# Fitting a helical minibinder to a PsbP domain

How can a small helical protein grip a surface where greasy side chains lie among hydroxyls, charges and exposed loop backbone? Covering nonpolar groups is generally favorable, but each polar group stripped of water needs a new partner. That is the problem posed by this site on a PsbP C-terminal domain-containing protein from Candidatus Komeilibacteria.

Target sequence: MAAVITGCRQQPIVQQDRSNSGQRVEINTDSSLPSEKQEIQEEVRVVFGSYDEAFRFTGSIPNKYQVEYIPEIRSINIYDQSAGGSTAREQSQIFIRFFTASTFLTLPTVDILKREETTFKDHAAVRYEIIKKPRVAAFTAQPQWRNERHSLIDIRLSVTSPTTFYVFAYNPDLPAVVFERFMSTIVFDDDR

Starting binder: PPQTSPEERRQILRSLIQLYLDLKDELLPGDRRAIARAIAEGATPTELNRMLEGAMERMAAAK

Structure prediction before any mutation:
């Protein structure tokens, strides 16, 4: 009785990729884009209805962003703790408001610099660029950039009385592609 | 669940009162009076925000 063992080291000589591991961290030829596409920006899914049932949607934000809920004005502030400033409002990137109102007159304190009717995921929507009227006081409960020229999208939940809608506004210093990425991740509860 | 501090609530209230003052001449007379009374009687920021939203909707509908 003899046992035969044949197994030279199976030589699953799996590459060789060593060269990439050491350099991959920073390959000078491709470092310009791939590292940004690796995006240390891991994302987390947020259930906005957990803050207030009026926010009937979910969305994804970079892991480094945080959420502040301001119940008195039914608003959500999405902020980046690494941004300059010391408060969530100073660090604000995206500001979301819920309104029960029917018309553009819900923004009577602004001048409209640009307006475009559109749709957003099968909801009626309007894109705006706005600036506060010269004599209107700053609304200190909101991020300061809400008092400057900035862009937003108005998304209608209901067009019958009472009309309800969201305003998604973003910091003019935030790249528009970052805002549009966030918007692309929105899933309304009714659309499921 | 409210997460705003008492100081933040006071700042929000002041901002909402200022918003009312900026808009009041455009509001319907009944709404202008009701909001002024609510402020004088110590309305909360949450209540004042809701009253302003309703007033703005009625103002728009009356056009």
């Amino acid at each position: 009785m003899a046992a035969v063992i044949t197994g030279c080291r199976q030589q699953p000589i799996v590459q060789q990729d060593r060269s990439n591991s050491g350099q991959r961290v920073e390959i000078n030829t491709d470092s310009s884009l791939p590292s940004e596409k690796q995006e240390i920006q891991e994302e987390v899914r947020v259930v906005f209805g957990s803050y207030d049932e009026a926010f009937r949607f979910t969305g994804s934000i970079p892991n480094k962003y945080q959420v502040e809920y301001i119940p008195e004005i039914r608003s959500i502030n999405i902020y980046d703790q690494s941004a300059g400033g010391s408060t969530a409002r100073e660090q604000s990137q995206i500001f979301i408001r819920f309104f029960t109102a029917s018309t553009f007159l819900t923004l009577p304190t602004v001048d409209i610099l640009k307006r475009e009717e559109t749709t957003f995921k099968d909801h009626a929507a309007v894109r705006y660029e706005i600036i506060k009227k010269p004599r209107v006081a700053a609304f200190t409960a909101q991020p300061q950039w809400r008092n400057e020229r900035h862009s937003l999208i108005d998304i209608r939940l209901s067009v019958t009385s009472p009309t309800t809608f969201y305003v998604f506004a973003y910091n003019p210093d935030l790249p528009a592609v970052v805002f549009e990425r966030f918007m692309s991740t929105i899933v309304f509860d009714d659309d499921r | 669940p409210p997460q705003t501090s008492p100081e933040e609530r006071r700042q929000i209230l002041r901002s909402l009162i200022q918003l009312y003052l900026d808009l009041k001449d455009e509001l319907l007379p009944g709404d202008r009076r009701a909001i002024a009374r609510a402020i004088a009687e110590g309305a909360t920021p949450t209540e004042l925000n809701r009253m302003l939203e309703g007033a703005m909707e009625r103002m728009a509908a009356a056009k």

Every structure here, and every verdict on whether binding rises, falls or holds, is computed rather than measured. Each variant is built on the best design so far, called the template, and compared with it. Replacements are always in the 63-residue binder, and any residue numbered above 63 belongs to the target.

## 1. Ser15→Pro

Problem: Is binding better after Ser15→Pro, or not?

Solution: Not. It is predicted to be far worse. In the binder's first helix, Ser15 rests against target Phe139 and hydrogen-bonds to the side chain and backbone of Thr140. Proline lacks the hydroxyl and tends to disrupt helices, which may be why this variant cannot be placed reliably. Serine stays.

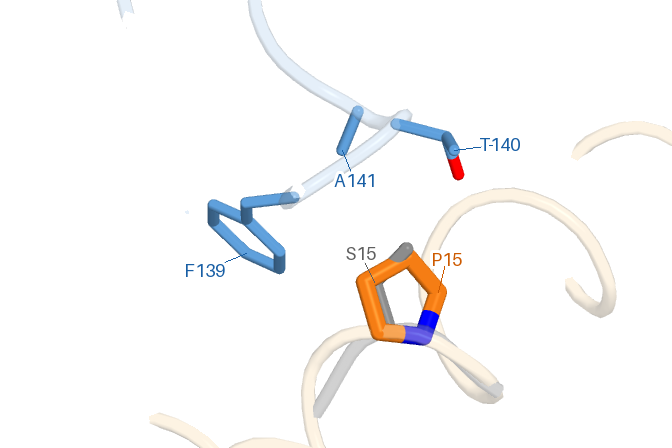
Ser15→Pro overlaid on the template's pose, with the old side chain gray, the new one orange, and target Phe139, Thr140 and Ala141 blue. Each close-up shows one of several predicted models, with close polar atoms joined by dashes; the text counts only contacts that most of the models share.

## 2. Met56→Gln

Problem: We need a binder at least as good as the template. Does Met56→Gln clear that bar?

Solution: Yes, it roughly matches it in predicted binding. Met56, in the third helix, lies against target Leu105 and Pro108. Glutamine keeps the Leu105 contact and hydrogen-bonds to Ser102, plausibly offsetting the lost nonpolar packing. With no clear gain, the template keeps methionine.

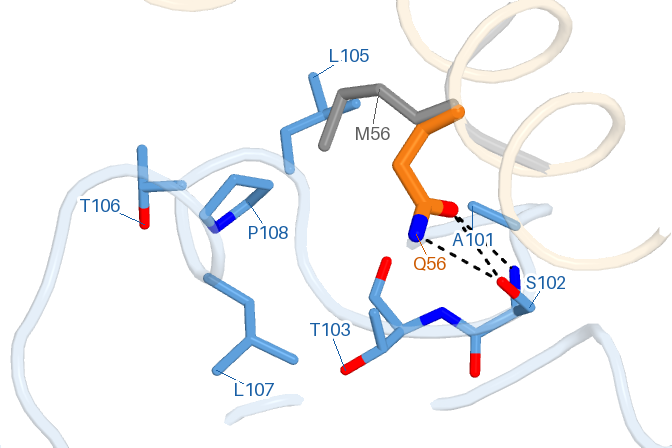
Met56→Gln beside target Ser102, Leu105 and Pro108.

## 3. Met56→Gly

Problem: Is Met56→Gly something we'd regret ordering?

Solution: Probably; predicted binding gets worse. Without a side chain, position 56 loses target Pro108 and only grazes Leu105. Glycine also favors helices poorly, so both packing and helix stability may suffer. The replacement is dropped.

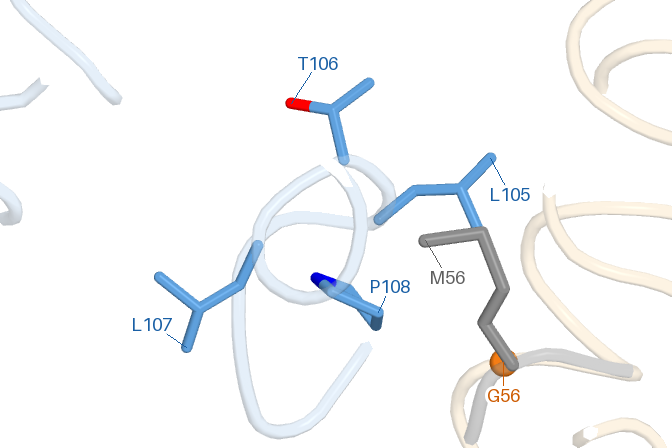
Met56→Gly with the target stretch from Leu105 to Pro108.

## 4. Met56→Leu

Problem: If Met56→Leu were made, would binding suffer?

Solution: Yes, it is expected to. Leucine still meets target Leu105 but misses Pro108, and it has none of glutamine's side-chain hydrogen bonds to compensate. Being hydrophobic seems insufficient here, and a longer, unbranched side chain may fit better. Methionine remains.

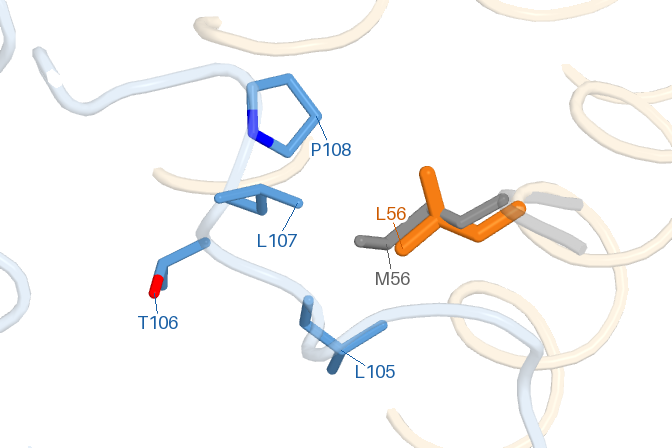
Met56→Leu near target Leu105 and Pro108.

## 5. Lys63→Glu

Problem: Assume Lys63→Glu is introduced. Is binding predicted to drop?

Solution: Yes, it is predicted to drop. Neither residue makes a lasting target contact from the binder's C-terminal tail. Elsewhere, Ser15 loses its bond to the target's Thr140 backbone, Gln18 leaves Ala137, and Met56 leaves Pro108. The contacts do not reveal how the charge reversal causes this. Lysine stays.

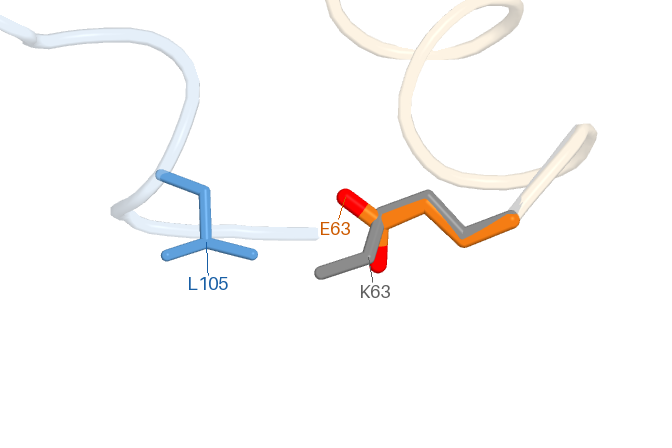
Lys63→Glu and target Leu105, with the template overlaid on the variant's pose.

## 6. Thr4→Ser

Problem: Does Thr4→Ser make binding better, or not?

Solution: Better, by prediction. In the binder's N-terminal loop, Thr4 touches and hydrogen-bonds to target Glu72. Serine bonds to Glu72 through both its side chain and its backbone, perhaps because shedding a methyl group lets the loop settle differently. Binder Glu26 also gains a salt bridge to target Arg135, although Leu23 and Met56 slip off Pro108. Ser4 enters the template.

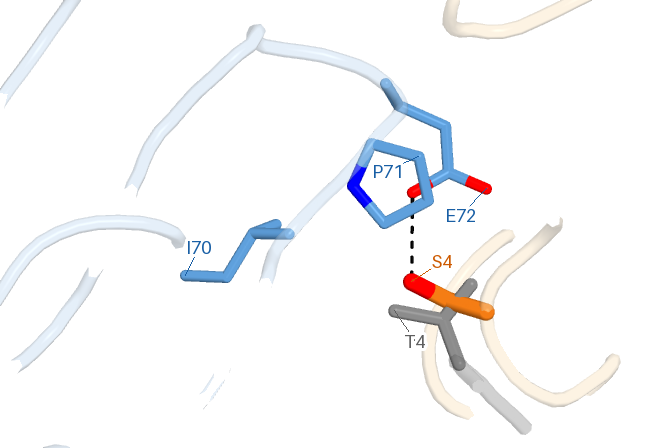
Thr4→Ser beside target Ile70, Pro71 and Glu72.

## 7. Gln3→Phe + Ser15→Arg + Glu57→Val + Ala60→Lys

Problem: Does Gln3→Phe + Ser15→Arg + Glu57→Val + Ala60→Lys give us a binder at least as good as the template?

Solution: No, it is predicted to fall far short, and no dependable binding mode emerges. Gln3 and Ala60 only brush the target, whereas Ser15 bonds to Thr140 and Glu57 to Ser102. Disturbing those polar pairs is a plausible cause, but the four replacements cannot be separated. None is kept.

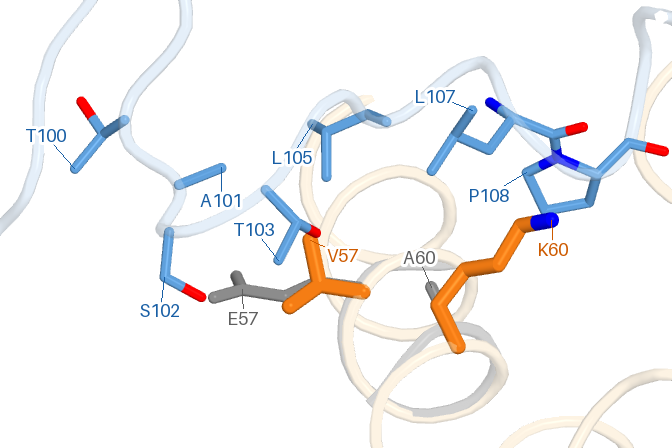
Glu57→Val + Ala60→Lys overlaid on the template's pose, near target Ala101, Ser102 and Thr103.

## 8. Ser15→Asp

Problem: Would we regret ordering Ser15→Asp?

Solution: No, it improves computed binding. Aspartate preserves serine's contacts with target Phe139 and Thr140, packs against Thr140 as well, and adds a hydrogen bond to the Ala141 backbone. A carboxylate can accept several hydrogen bonds at once, which probably suits this loop's amides and hydroxyl. Binder Gln11 also gains a bond to Thr140. Asp15 is carried forward.

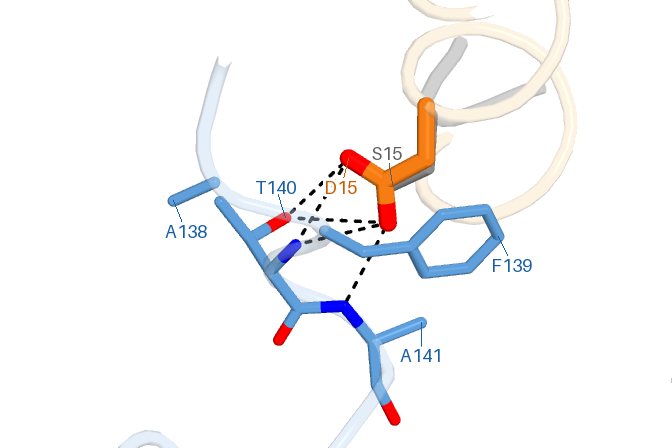
Ser15→Asp with target Phe139, Thr140 and Ala141.

## 9. Gln3→Lys

Problem: Would binding suffer if Gln3→Lys were made?

Solution: No, it is expected to hold steady. Both side chains merely skim target Pro71 and Glu72 from the N-terminal loop. Lysine forms no salt bridge, so having an opposite charge nearby apparently counts for little. The template keeps Gln3.

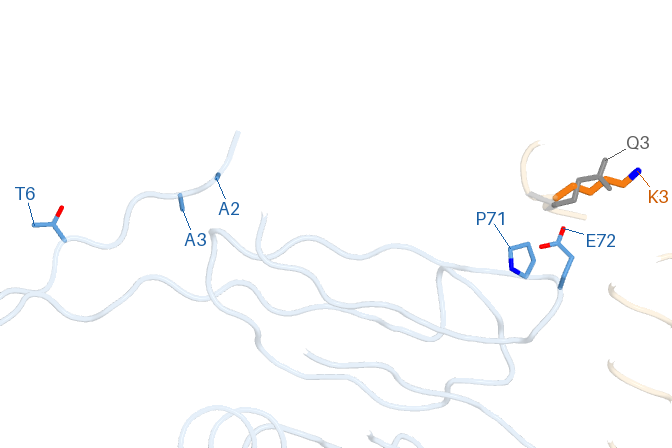
Gln3→Lys near target Pro71 and Glu72.

## 10. Leu16→Phe

Problem: Suppose Leu16→Phe is introduced. Is binding predicted to fall?

Solution: Yes, the prediction is a fall. From the first helix, Leu16 contacts target Phe139. Phenylalanine reaches both Phe139 and Ile73, but binder Asn49 loses its own contact with Ile73. The ring may be crowding its neighbors, so touching more need not mean fitting better. Leucine stays.

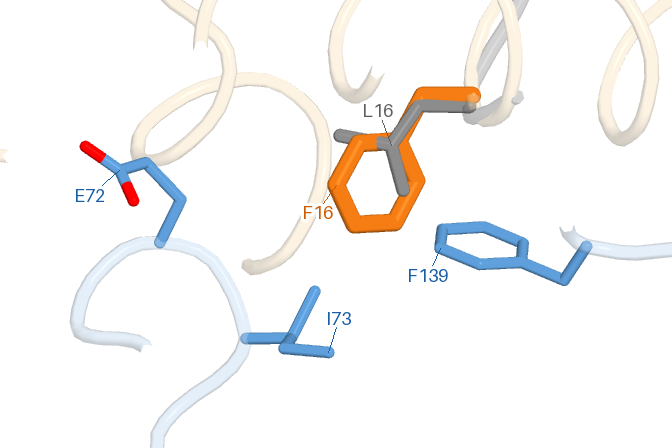
Leu16→Phe among target Glu72, Ile73 and Phe139.

## 11. Pro2→Val + Ser5→Met + Pro6→Met + Pro45→Arg

Problem: Is binding better after Pro2→Val + Ser5→Met + Pro6→Met + Pro45→Arg, or not?

Solution: Not. Modelled binding is much worse, and the binder's placement becomes uncertain. In the template, Pro2 leans on target Tyr69 and Pro45 on Glu72, while Ser5 and Pro6 have no regular partner. Removing three prolines could cost both packing and rigidity, though no single replacement can be blamed. All are discarded.

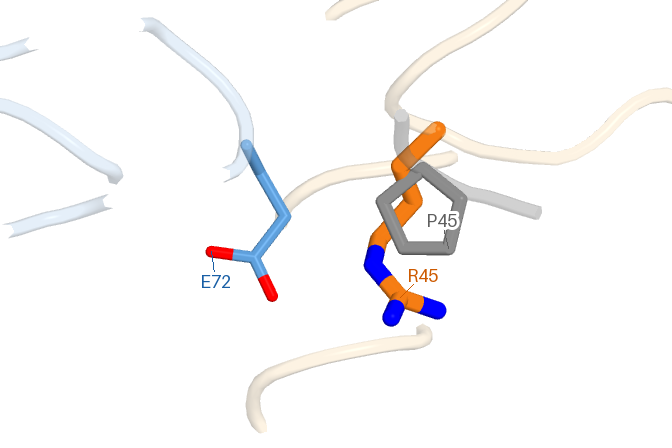
Pro45→Arg with target Glu72.

## 12. Pro2→Asp + Glu8→Asp + Gln11→Lys + Glu57→Arg

Problem: We need to match the template at least. Does Pro2→Asp + Glu8→Asp + Gln11→Lys + Glu57→Arg clear that bar?

Solution: Yes, and it is predicted to surpass it. Arg57 trades glutamate's hydrogen bonds with target Ser102 for bonds to the side chain and backbone of Thr100, and it also reaches Thr163. Lys11 lies along Thr140 and Ala141, replacing glutamine's bond to Thr140. Asp8 retains the salt bridge to Arg89, still near the like-charged Glu68, while Asp2 gives up Tyr69.

The whole binder shifts, moving Leu16 from Phe139 to Ile73 and bringing Leu19 onto Leu105. The long arms of lysine and arginine may supply useful packing, but the credit belongs to the set. All four join the template.

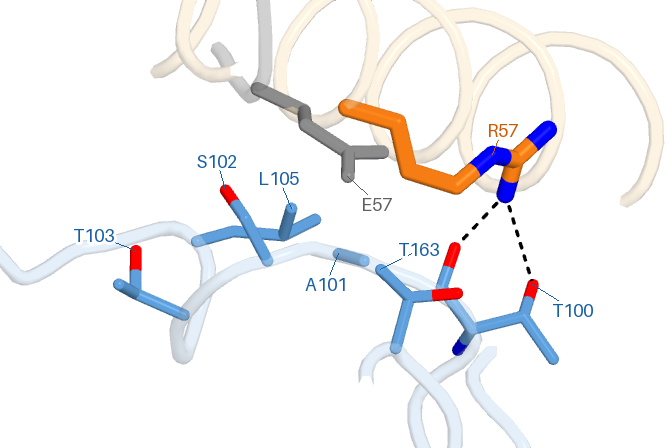
Glu57→Arg with target Thr100, Ala101, Ser102 and Thr163.

## 13. Glu26→Tyr

Problem: Is Glu26→Tyr an order we'd regret?

Solution: Not really; predicted binding is about unchanged. Glu26, late in the first helix, hardly reaches target Pro108, whereas tyrosine settles against it. This contact may be too peripheral to matter. Glu26 remains.

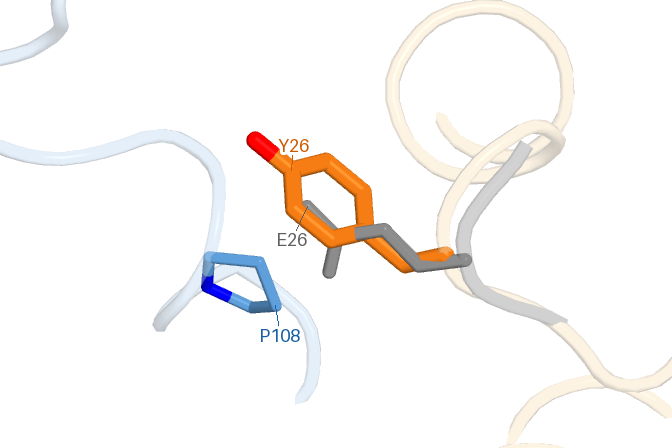
Glu26→Tyr beside target Pro108.

## 14. Lys11→His + Ile12→Leu + Leu52→Phe + Glu53→Phe

Problem: If Lys11→His + Ile12→Leu + Leu52→Phe + Glu53→Phe were made, would binding suffer?

Solution: Yes, severely, according to the prediction, which yields no trustworthy arrangement of the pair. In the template, Lys11 and Ile12 both contact target Ala141, and Leu52 grazes Leu105. Glu53 lies against Phe99, Ala101 and Leu105 and hydrogen-bonds to Thr100. Phenylalanine's ring cannot replace those bonds, which is one possible cause among several. The template stands.

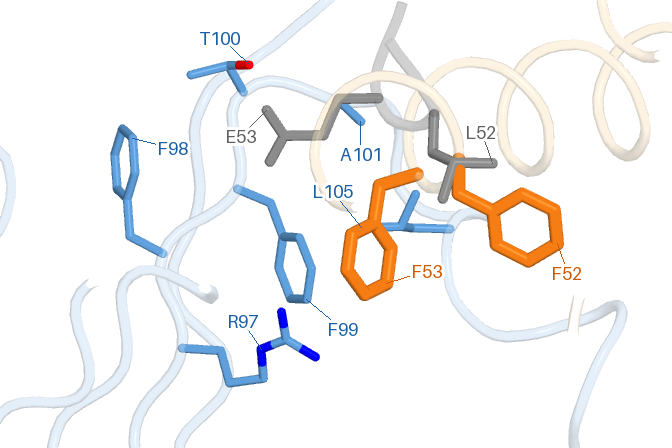
Leu52→Phe + Glu53→Phe near target Phe99, Thr100 and Leu105.

## 15. Leu16→Met

Problem: Assume Leu16→Met is introduced. Should we expect binding to drop?

Solution: Yes, a drop is predicted. Leucine now rests on target Ile73, while methionine finds no stable partner. The binder shifts, and Leu19 and Leu23 lose their packing on Leu105, Thr106 and Pro108. Since phenylalanine also fares worse, leucine's compact, branched shape may be what seats this helix. It is retained.

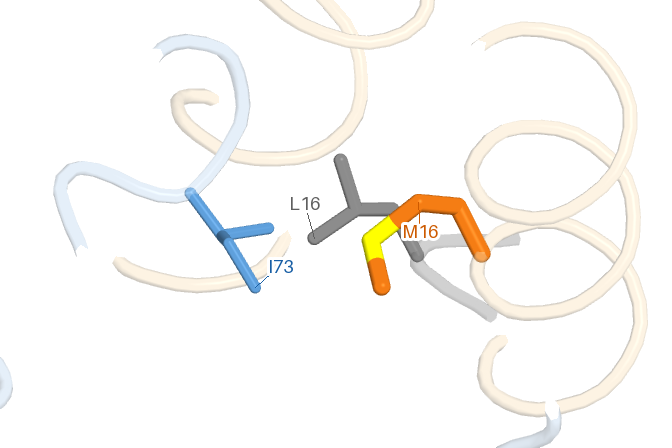
Leu16→Met with target Ile73.

## 16. Asn49→Asp

Problem: Is binding better with Asn49→Asp, or not?

Solution: Not. It is computed to be worse. Asn49, in the third helix, touches target Ile73. Aspartate keeps that contact and gains a salt bridge to Arg97, but it also presses against the acidic Glu72. The binder moves, taking Leu16 off Ile73 and Leu19 off Leu105 and Thr106. Repulsion and altered packing may outweigh the new bridge. Asparagine stays.

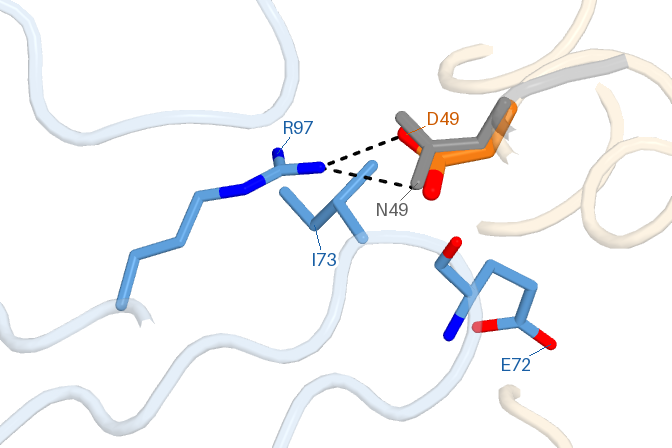
Asn49→Asp with target Glu72, Ile73 and Arg97, the template overlaid on the variant's pose.

## 17. Pro45→Met

Problem: The template sets the bar. Does Pro45→Met clear it?

Solution: No, predicted binding falls far below it. Both residues contact target Glu72 from early in the third helix, but the binder is repositioned. Ser4 loses its backbone bond to Glu72, Asp8 comes close to that same negative charge, and Leu16 leaves Ile73. Proline's rigid ring probably helps set the docking geometry, and it is kept.

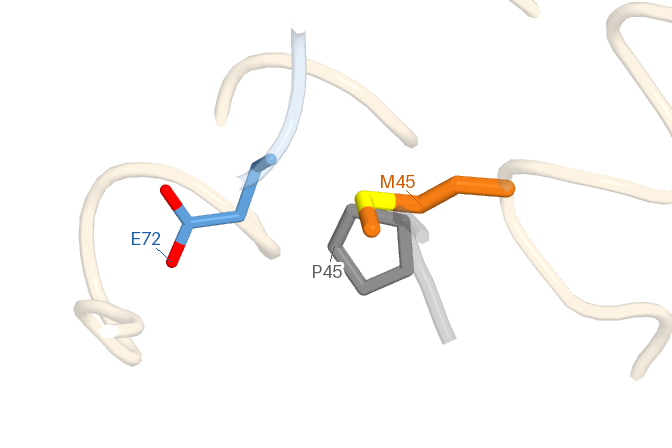
Pro45→Met beside target Glu72.

## 18. Arg14→Gln

Problem: As far as binding goes, would we regret ordering Arg14→Gln?

Solution: Not really; modelled binding stays level. Arg14, in the first helix, hydrogen-bonds to target Thr140, while glutamine makes no persistent contact. The bond seems dispensable, perhaps because Asp15 already engages Thr140, or because binder Asp22 gains a bond to the Ala137 backbone. The template keeps arginine.

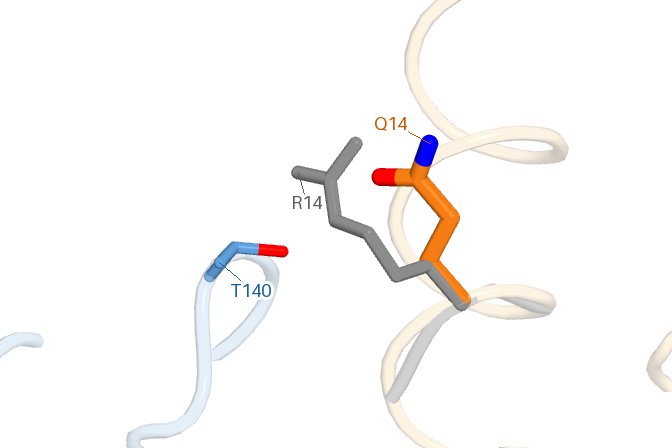
Arg14→Gln near target Thr140.

## What this target wants

The best design is variant 12, which carries Pro2→Asp + Thr4→Ser + Glu8→Asp + Gln11→Lys + Ser15→Asp + Glu57→Arg. Its predicted binding is far better than that of the starting binder, and its interface is modelled with confidence.

Final sequence: PDQSSPEDRRKILRDLIQLYLDLKDELLPGDRRAIARAIAEGATPTELNRMLEGAMRRMAAAK

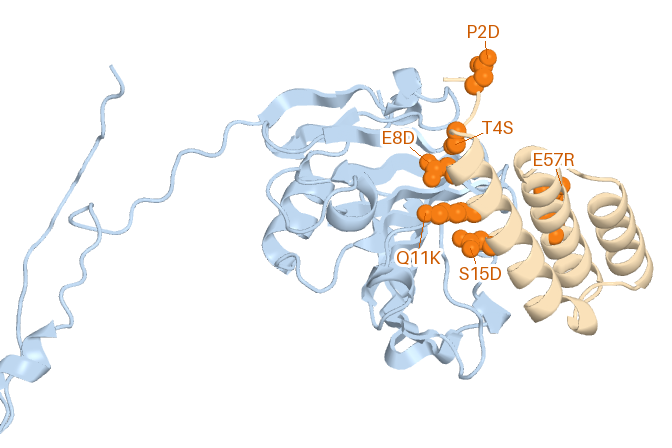
The final complex, with the target pale blue, the binder pale orange, and side chains that differ from the start as orange spheres.

The predictions favor polar partners for the target's loops: a small hydroxyl at binder position 4 for Glu72, and a short carboxylate at 15 for Thr140 and Ala141. The best model also pairs Glu53 and Arg57 with target Thr100, Asp8 with Arg89, and Lys11 and Ile12 with Ala141, though none of these is tested alone.

For packing, they favor leucine at 16 and neutral asparagine at 49 against target Ile73, and rigid proline at 45 against Glu72. Position 56 does best with a long, unbranched side chain, methionine or glutamine, against Leu105. Positions 3, 14 and 26 tolerate the single replacements tried.

They disfavor proline at 15, phenylalanine or methionine at 16, methionine at 45, glycine or leucine at 56, and negative charge at 49 or 63. An added contact, even a salt bridge, has to be weighed against what it displaces elsewhere in the interface.